User: Which surface does my 71-residue minibinder cover on this DUF4351 domain-containing protein from unclassified Candidatus Kentron?

Target: MFRVIDWLLHLPPELVPQFQRELSIIEEKKMPYITSIERLGLEKGIEQGMEQGLQQGMQQGIQQGRQQGMRQGMQQGMQQGEATVLNRQLQRKFGDRFTAVHRQRVKEADSEILLDWSEQVLYAQSIDEVFYSSKFPRSGH

Starting binder: SEMIDRLGRQLQALYRMLERMARADGVDLDAAPDGSAPRVAVFAWAPNKRLGRAIVRRMRRLLRMMRRLRQ

In silico complex, binder last:
Amino acid sequence: MFRVIDWLLHLPPELVPQFQRELSIIEEKKMPYITSIERLGLEKGIEQGMEQGLQQGMQQGIQQGRQQGMRQGMQQGMQQGEATVLNRQLQRKFGDRFTAVHRQRVKEADSEILLDWSEQVLYAQSIDEVFYSSKFPRSGH
Amino acid sequence: SEMIDRLGRQLQALYRMLERMARADGVDLDAAPDGSAPRVAVFAWAPNKRLGRAIVRRMRRLLRMMRRLRQ
Repeated sequence: MFRVIDWLLHLPPELVPQFQRELSIIEEKKMPYITSIERLGLEKGIEQGMEQGLQQGMQQGIQQGRQQGMRQGMQQGMQQGEATVLNRQLQRKFGDRFTAVHRQRVKEADSEILLDWSEQVLYAQSIDEVFYSSKFPRSGH
Repeated sequence: SEMIDRLGRQLQALYRMLERMARADGVDLDAAPDGSAPRVAVFAWAPNKRLGRAIVRRMRRLLRMMRRLRQ
């Protein structure tokens, strides 16, 4: 005589009491076994339900991916536009002091940093004052 | 045959657990009048829950065992 728990060792422990309760109810019925028709119905139901759930999940994932891609594309486009404007401001105001190192930093900065530097350009008397704002430190210090 | 019957009862118990969990989570299992629609709704819902996925994996394992015993 073997025990039900021995056959379901992989069932999450929090489900074991409920499983034992349901099994006891089924064993008290006059016909305690599943018929071939019921078994085939469960197999078909699992296949159809998993396909339906997968299809719904794929549609939600495609929609979320499209929204995420559009959001990322819009953020990237804004960053590129902001960087273009800042590059023009820096070139006009600081001329030869605006170097390739500064251009690379502008290219790598996100929109929040770019907007802060664009504000600093309005008041800065040197290019160093634009880039060394303590508001947005480069490292995670 | 006794093994198949025991596995069948376990399969039935697991399905009843999923059905109760789906109803508790607000799934409308009575939307379609034929008997197959509730099972489809349960198994479309189950992958959205960690415990539902665990139960479905056990049900699929039981079904494979029962198929092998029939051969």

Advisor: It covers the target's early helices around Phe19 and Glu22, the adjoining loops, and a glycine-rich helix around Leu42 and Ile46. All structures and outcomes here are computed, with nothing measured. Residues belong to the binder unless assigned to the target.

User: After Arg58Asn, does binding go down?

Advisor: No, predicted binding goes up instead. Asn58 keeps arginine's hydrogen bond to the target's His10 backbone and its contact with target Leu11, while adding packing against target Leu9 and His10. Arg61 also gains a hydrogen bond to target His10. The shorter side chain may fit this loop better. This mutant becomes the baseline.

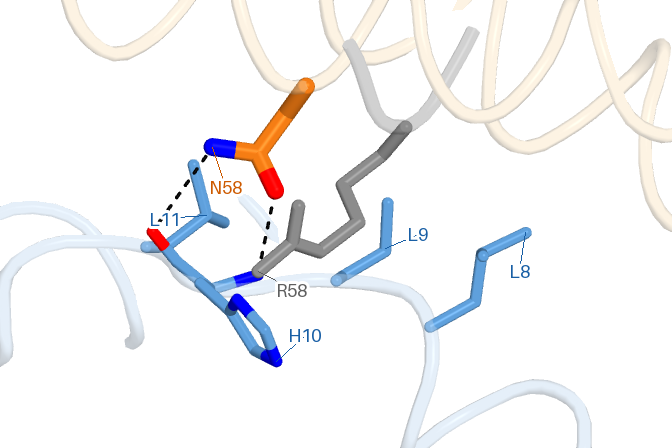
Arg58Asn beside target Leu8 to Leu11, with the old side chain gray, the new one orange and target residues blue. Here and below, any dashes link polar atoms that lie close in one sampled model; the discussion ignores those that don't recur across predictions.

User: Is binding lower or higher after Arg20Lys?

Advisor: Neither; the prediction is essentially the same. Lysine preserves the salt bridge to target Glu22, so either positive side chain seems adequate. The baseline keeps Arg20.

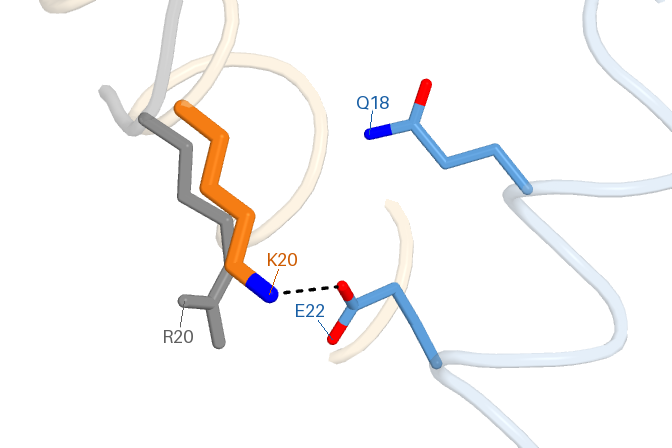
Arg20Lys beside target Gln18 and Glu22.

User: Does Arg50Lys weaken binding?

Advisor: No, modelled binding looks unaffected. The salt bridge to target Glu14 disappears, while Arg67 gains one with target Glu43, possibly compensating. Arg50 stays.

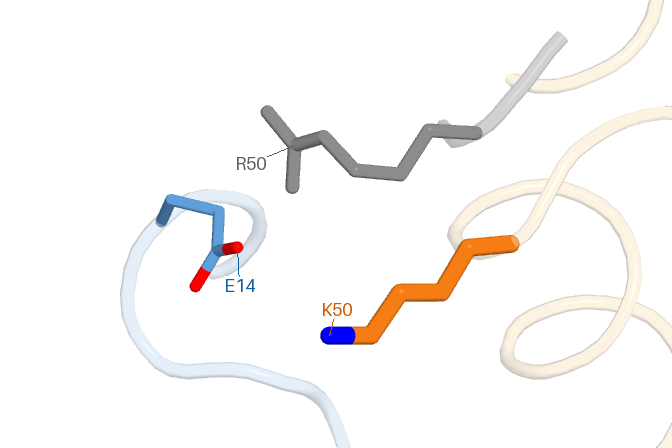
Arg50Lys beside target Glu14.

User: Would Asn48Phe+Leu62Met bind any differently from the baseline?

Advisor: Yes, far more weakly in the prediction. In the baseline, Asn48 has no lasting target contact and Leu62 rests against target Leu9. The mutant cannot be placed reliably, so contacts cannot explain the loss. Neither substitution is kept.

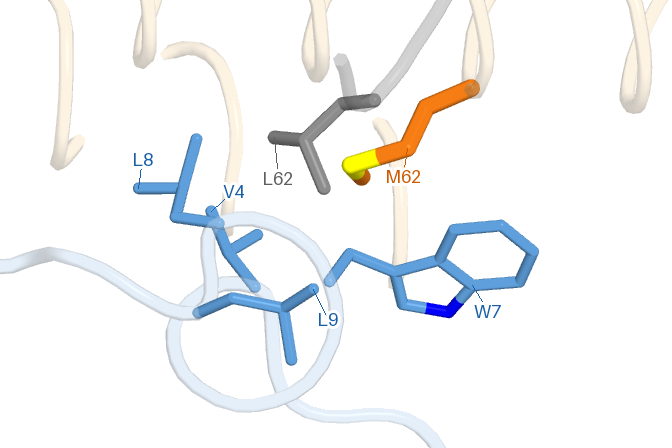
Leu62Met with target Val4, Trp7, Leu8 and Leu9.

User: With Arg60Lys, is binding tightened or loosened?

Advisor: Seemingly neither, as computed. The side chain moves from target Met50 to Ile46, trading one hydrophobic neighbor for another. Arg60 stays.

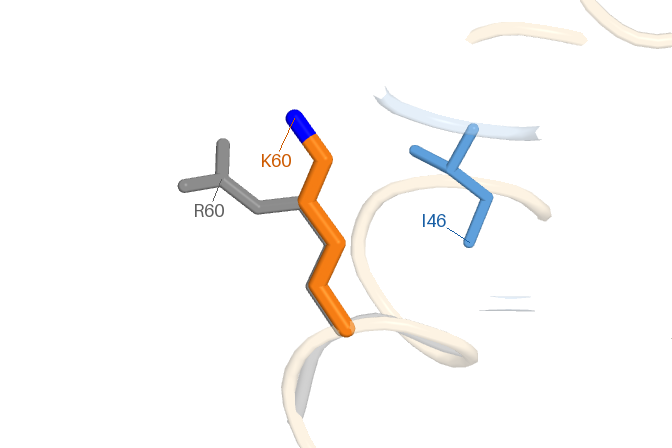
Arg60Lys near target Ile46, with the old binder overlaid on the new pose.

User: After Ala44Met, does binding go down?

Advisor: No, it is predicted to stay level. Alanine only grazes target Gly53 and Gln56, whereas methionine lies against target Gln52 and Gln56. These polar neighbors may offer little reward for a larger hydrophobic group. Ala44 stays.

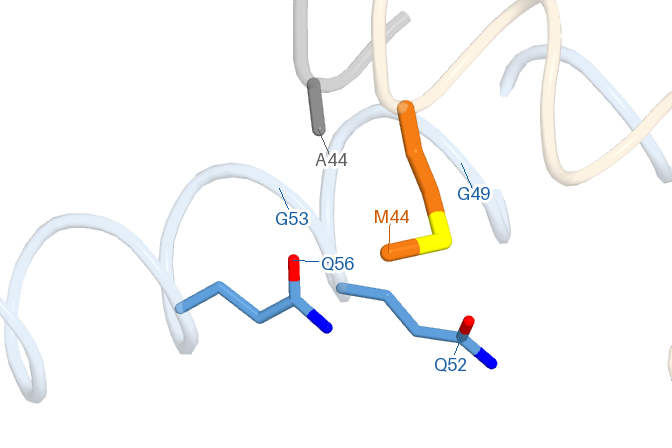
Ala44Met with target Gly49, Gln52, Gly53 and Gln56.

User: Is binding lower or higher after Gln12Met+Ser36Gln+Leu51Tyr?

Advisor: Higher, by prediction. Where Ser36 has no stable contact, Gln36 hydrogen-bonds to the backbone of target Gly45, which has no side chain to shield it. Tyr51 keeps leucine's contacts with target Pro12, Glu14 and Leu15, and Met12 keeps target Ile26 but loses Ile34. The new hydrogen bond may help, though no substitution is isolated. All three enter the baseline.

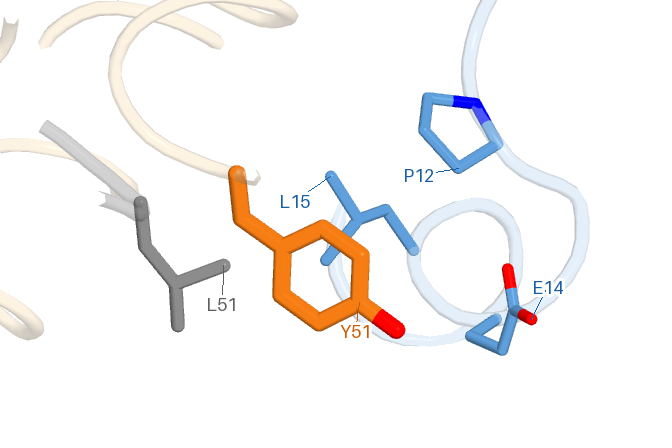
Leu51Tyr against target Pro12, Glu14 and Leu15.

User: Does Gln10Arg weaken binding?

Advisor: No, predicted binding looks unaffected. Both side chains touch target Ile5, Phe19 and Leu23, and each offers a carbon stem with a polar tip, which may make them interchangeable here. Gln10 stays.

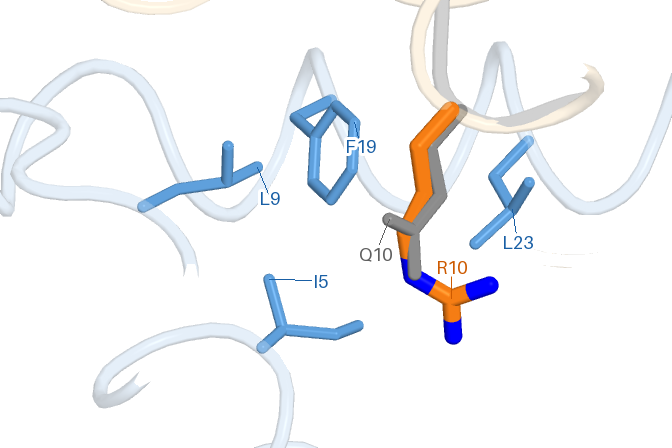
Gln10Arg among target Ile5, Leu9, Phe19 and Leu23.

User: Would Arg60Tyr+Arg61Ala bind any differently from the baseline?

Advisor: Yes, more weakly, as modelled. Tyr60 retains target Met50 and adds Leu54. Ala61, however, loses arginine's hydrogen bond to target His10 and only brushes target Leu8. That loss may outweigh the added packing, but either substitution could be responsible. Both are dropped.

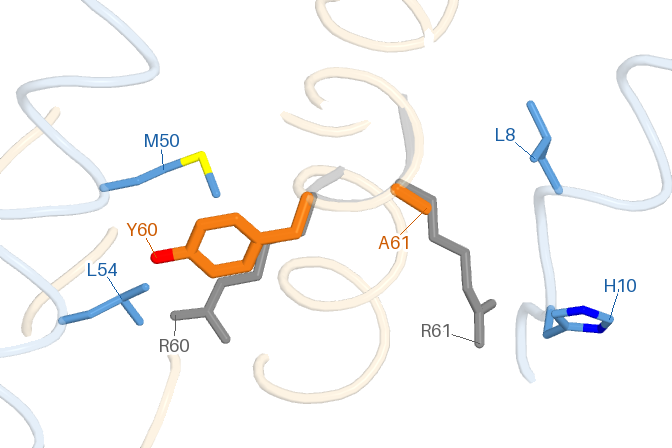
Arg60Tyr+Arg61Ala with target Leu8, His10, Met50 and Leu54.

User: With Leu11Glu+Arg70Phe, is binding tightened or loosened?

Advisor: Loosened, by the look of the prediction. Position 11 still touches target Ile46, but now brings a charge to that hydrophobic side chain. Phe70 trades a salt bridge with target Glu43 for packing against target Arg39 and Leu40. Either change could be costly, and neither is kept.

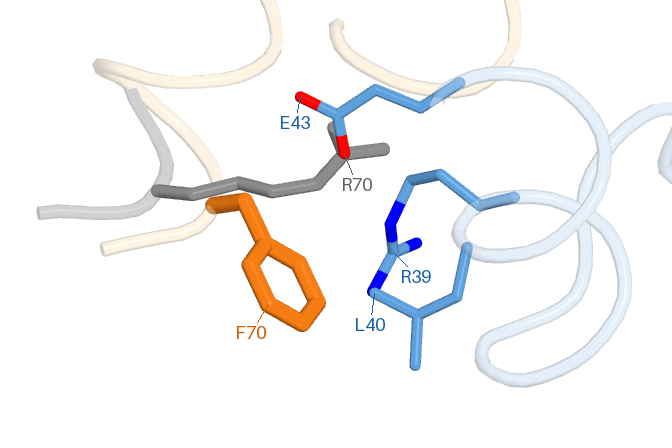
Arg70Phe beside target Arg39, Leu40 and Glu43.

User: After Gln10Met, does binding go down?

Advisor: Yes, computed binding goes down. Methionine keeps target Ile5, Phe19 and Leu23 and even adds Leu9, so its own contacts do not explain the result. Elsewhere, Asp5 loses its salt bridge to target Arg39, which may contribute. Gln10 stays.

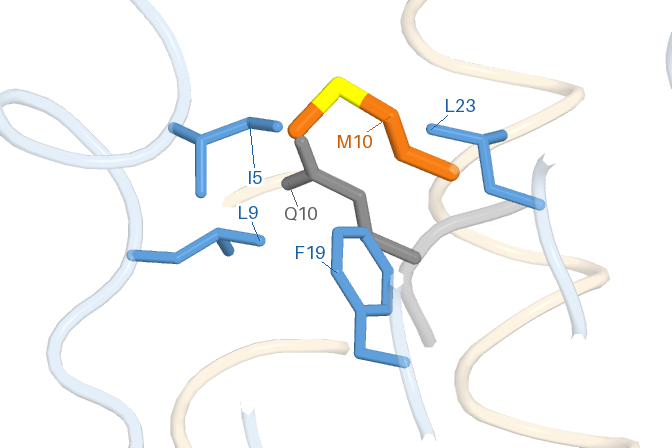
Gln10Met among target Ile5, Leu9, Phe19 and Leu23.

User: Is binding lower or higher after Gln36Asn?

Advisor: Neither; it is expected to be about the same. The shorter amide still hydrogen-bonds to the target's Gly45 backbone, so either length appears sufficient. Gln36 stays.

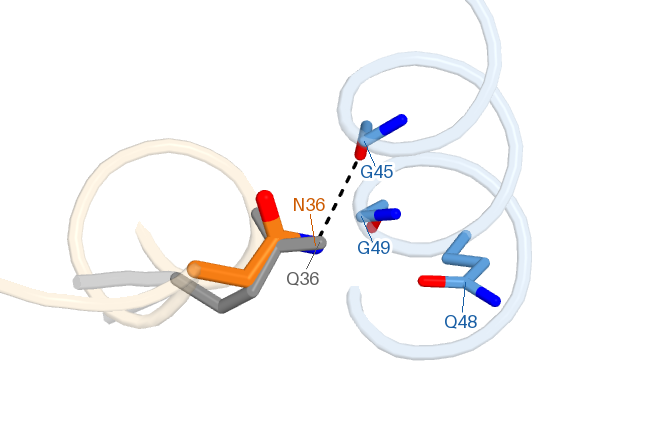
Gln36Asn beside target Gly45, Gln48 and Gly49.

User: Does Leu11Tyr+Phe43Val weaken binding?

Advisor: Yes, the predicted loss is large. Phe43 spans target Ile46, Gly49, Met50 and Gly53, while valine reaches only the first two. Tyr11 keeps target Ile46 and adds Ile37 and Leu42, but the binder shifts and Gln36 loses its hydrogen bond. Glycines leave room for a flat ring, so removing one plausibly hurts, though bulk at position 11 might too. The baseline stands.

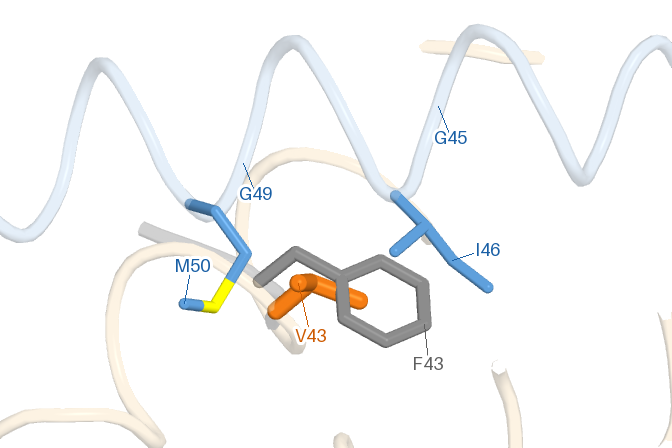
Phe43Val with target Gly45, Ile46, Gly49 and Met50, the old binder overlaid on the new pose.

User: Would Asp5Glu+Ala44Ser+Ala54Gly bind any differently?

Advisor: Yes, much more weakly in the model. Position 5 leaves its salt bridge with target Arg39 for target Tyr33. Position 44 swaps backbone bonding and packing at target Gly53 for a hydrogen bond to target Gln52. Gly54 loses alanine's contact with target Pro12 and may destabilize its own helix. The binder also moves, and the causes cannot be separated. None is kept.

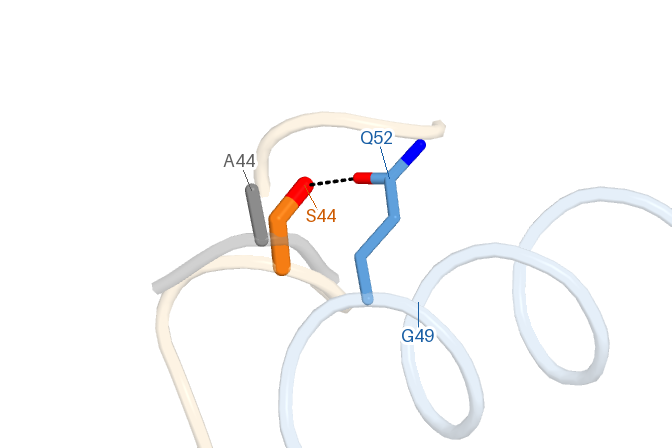
Ala44Ser near target Gly49 and Gln52, with the old binder overlaid on the new pose.

User: With Pro47Ala, is binding tightened or loosened?

Advisor: Tightened, going by the prediction. Alanine keeps proline's contact with target Leu54 and adds target Gly57, whose backbone now hydrogen-bonds to Asn48. Val56 also reaches target Leu54. Removing proline's rigid ring may let the binder's second helix settle closer. This becomes the baseline.

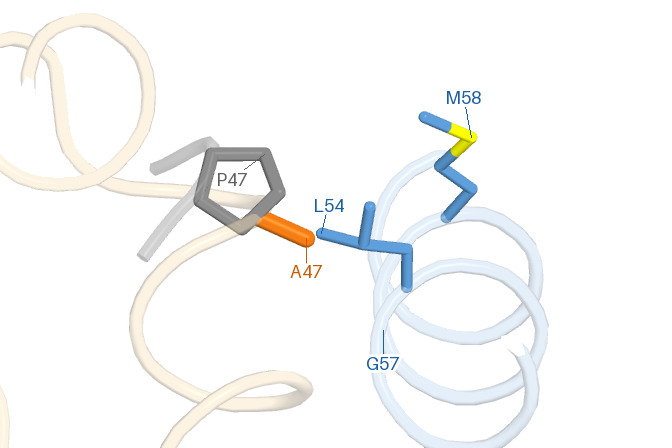
Pro47Ala beside target Leu54, Gly57 and Met58.

User: After Val56Tyr+Asn58Tyr+Met65Val, does binding go down?

Advisor: Yes, predicted binding falls sharply. Tyr58 keeps only target Leu11, losing the hydrogen bond to the target's His10 backbone. Val65 loses methionine's contact with target Leu8, and Tyr56 exchanges target Leu54 for Ile46 as the binder shifts. A poorer fit around the target loop is plausible, but no single substitution can be blamed. All are dropped.

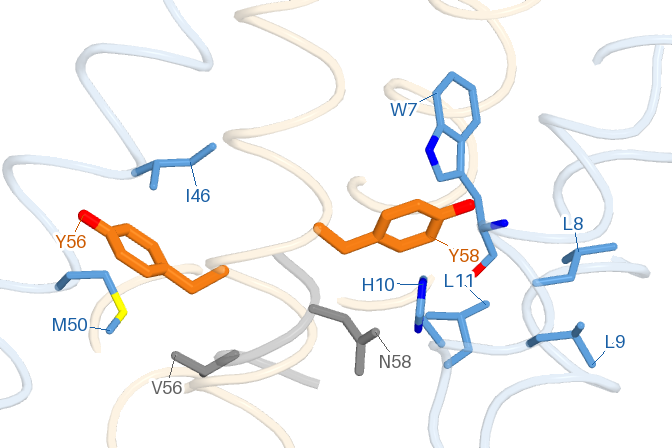
Val56Tyr+Asn58Tyr with target Trp7 to Leu11, Ile46 and Met50, the old binder overlaid on the new pose.

User: Is binding lower or higher after Met12Gln+Arg70Asp?

Advisor: Higher, as computed. The restored Gln12 leaves target Ile26 and Leu42 to touch target Ile34 and hydrogen-bond to the target's Pro32 backbone. Position 70 switches its salt bridge from target Glu43 to Arg39, matching its reversed charge. The binder repositions, with Arg9 bonding to the backbone of target Met31 and Pro32. Either substitution could drive the gain, and both are kept.

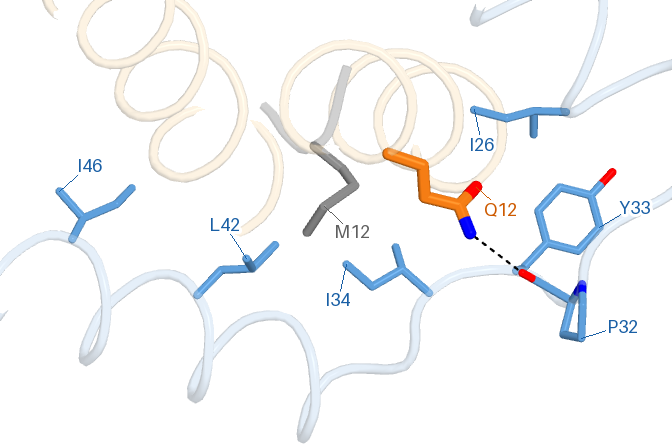
Met12Gln with target Ile26, Pro32, Tyr33, Ile34 and Leu42, the old binder overlaid on the new pose.

User: Which design comes out best overall?

Advisor: The mutant carrying Ser36Gln+Pro47Ala+Leu51Tyr+Arg58Asn+Arg70Asp. It is predicted to bind far better than the start, with a confidently modelled interface.

Its sequence: SEMIDRLGRQLQALYRMLERMARADGVDLDAAPDGQAPRVAVFAWAANKRYGRAIVRNMRRLLRMMRRLDQ

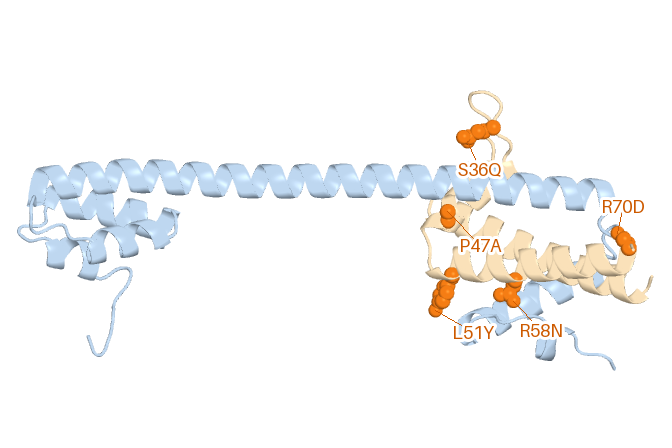
The final complex, with the target pale blue, the binder pale orange and side chains that differ from the start as orange spheres.

User: What does this target want from a binder?

Advisor: The predictions favor hydrophobic packing bordered by hydrogen bonds to the target's backbone. Ala13, Leu14 and Met17 cover target Phe19, while Leu11, Tyr15 and Phe43 gather around target Leu42.

The clearest preferences are a short amide at 58 and alanine over proline at 47. Gln36, Tyr51 and the pairing of Gln12 with Asp70 are favored only as parts of combinations, and Gln36 has no lasting contact in the final pose. Position 20 accepts arginine or lysine opposite target Glu22, and position 10 prefers glutamine or arginine to methionine.

The predictions disfavor combinations that put charge or bulk at 11, remove the ring at 43, enlarge 56 and 58, or shorten Arg61. Asn48Phe+Leu62Met and Asp5Glu+Ala44Ser+Ala54Gly are also best avoided.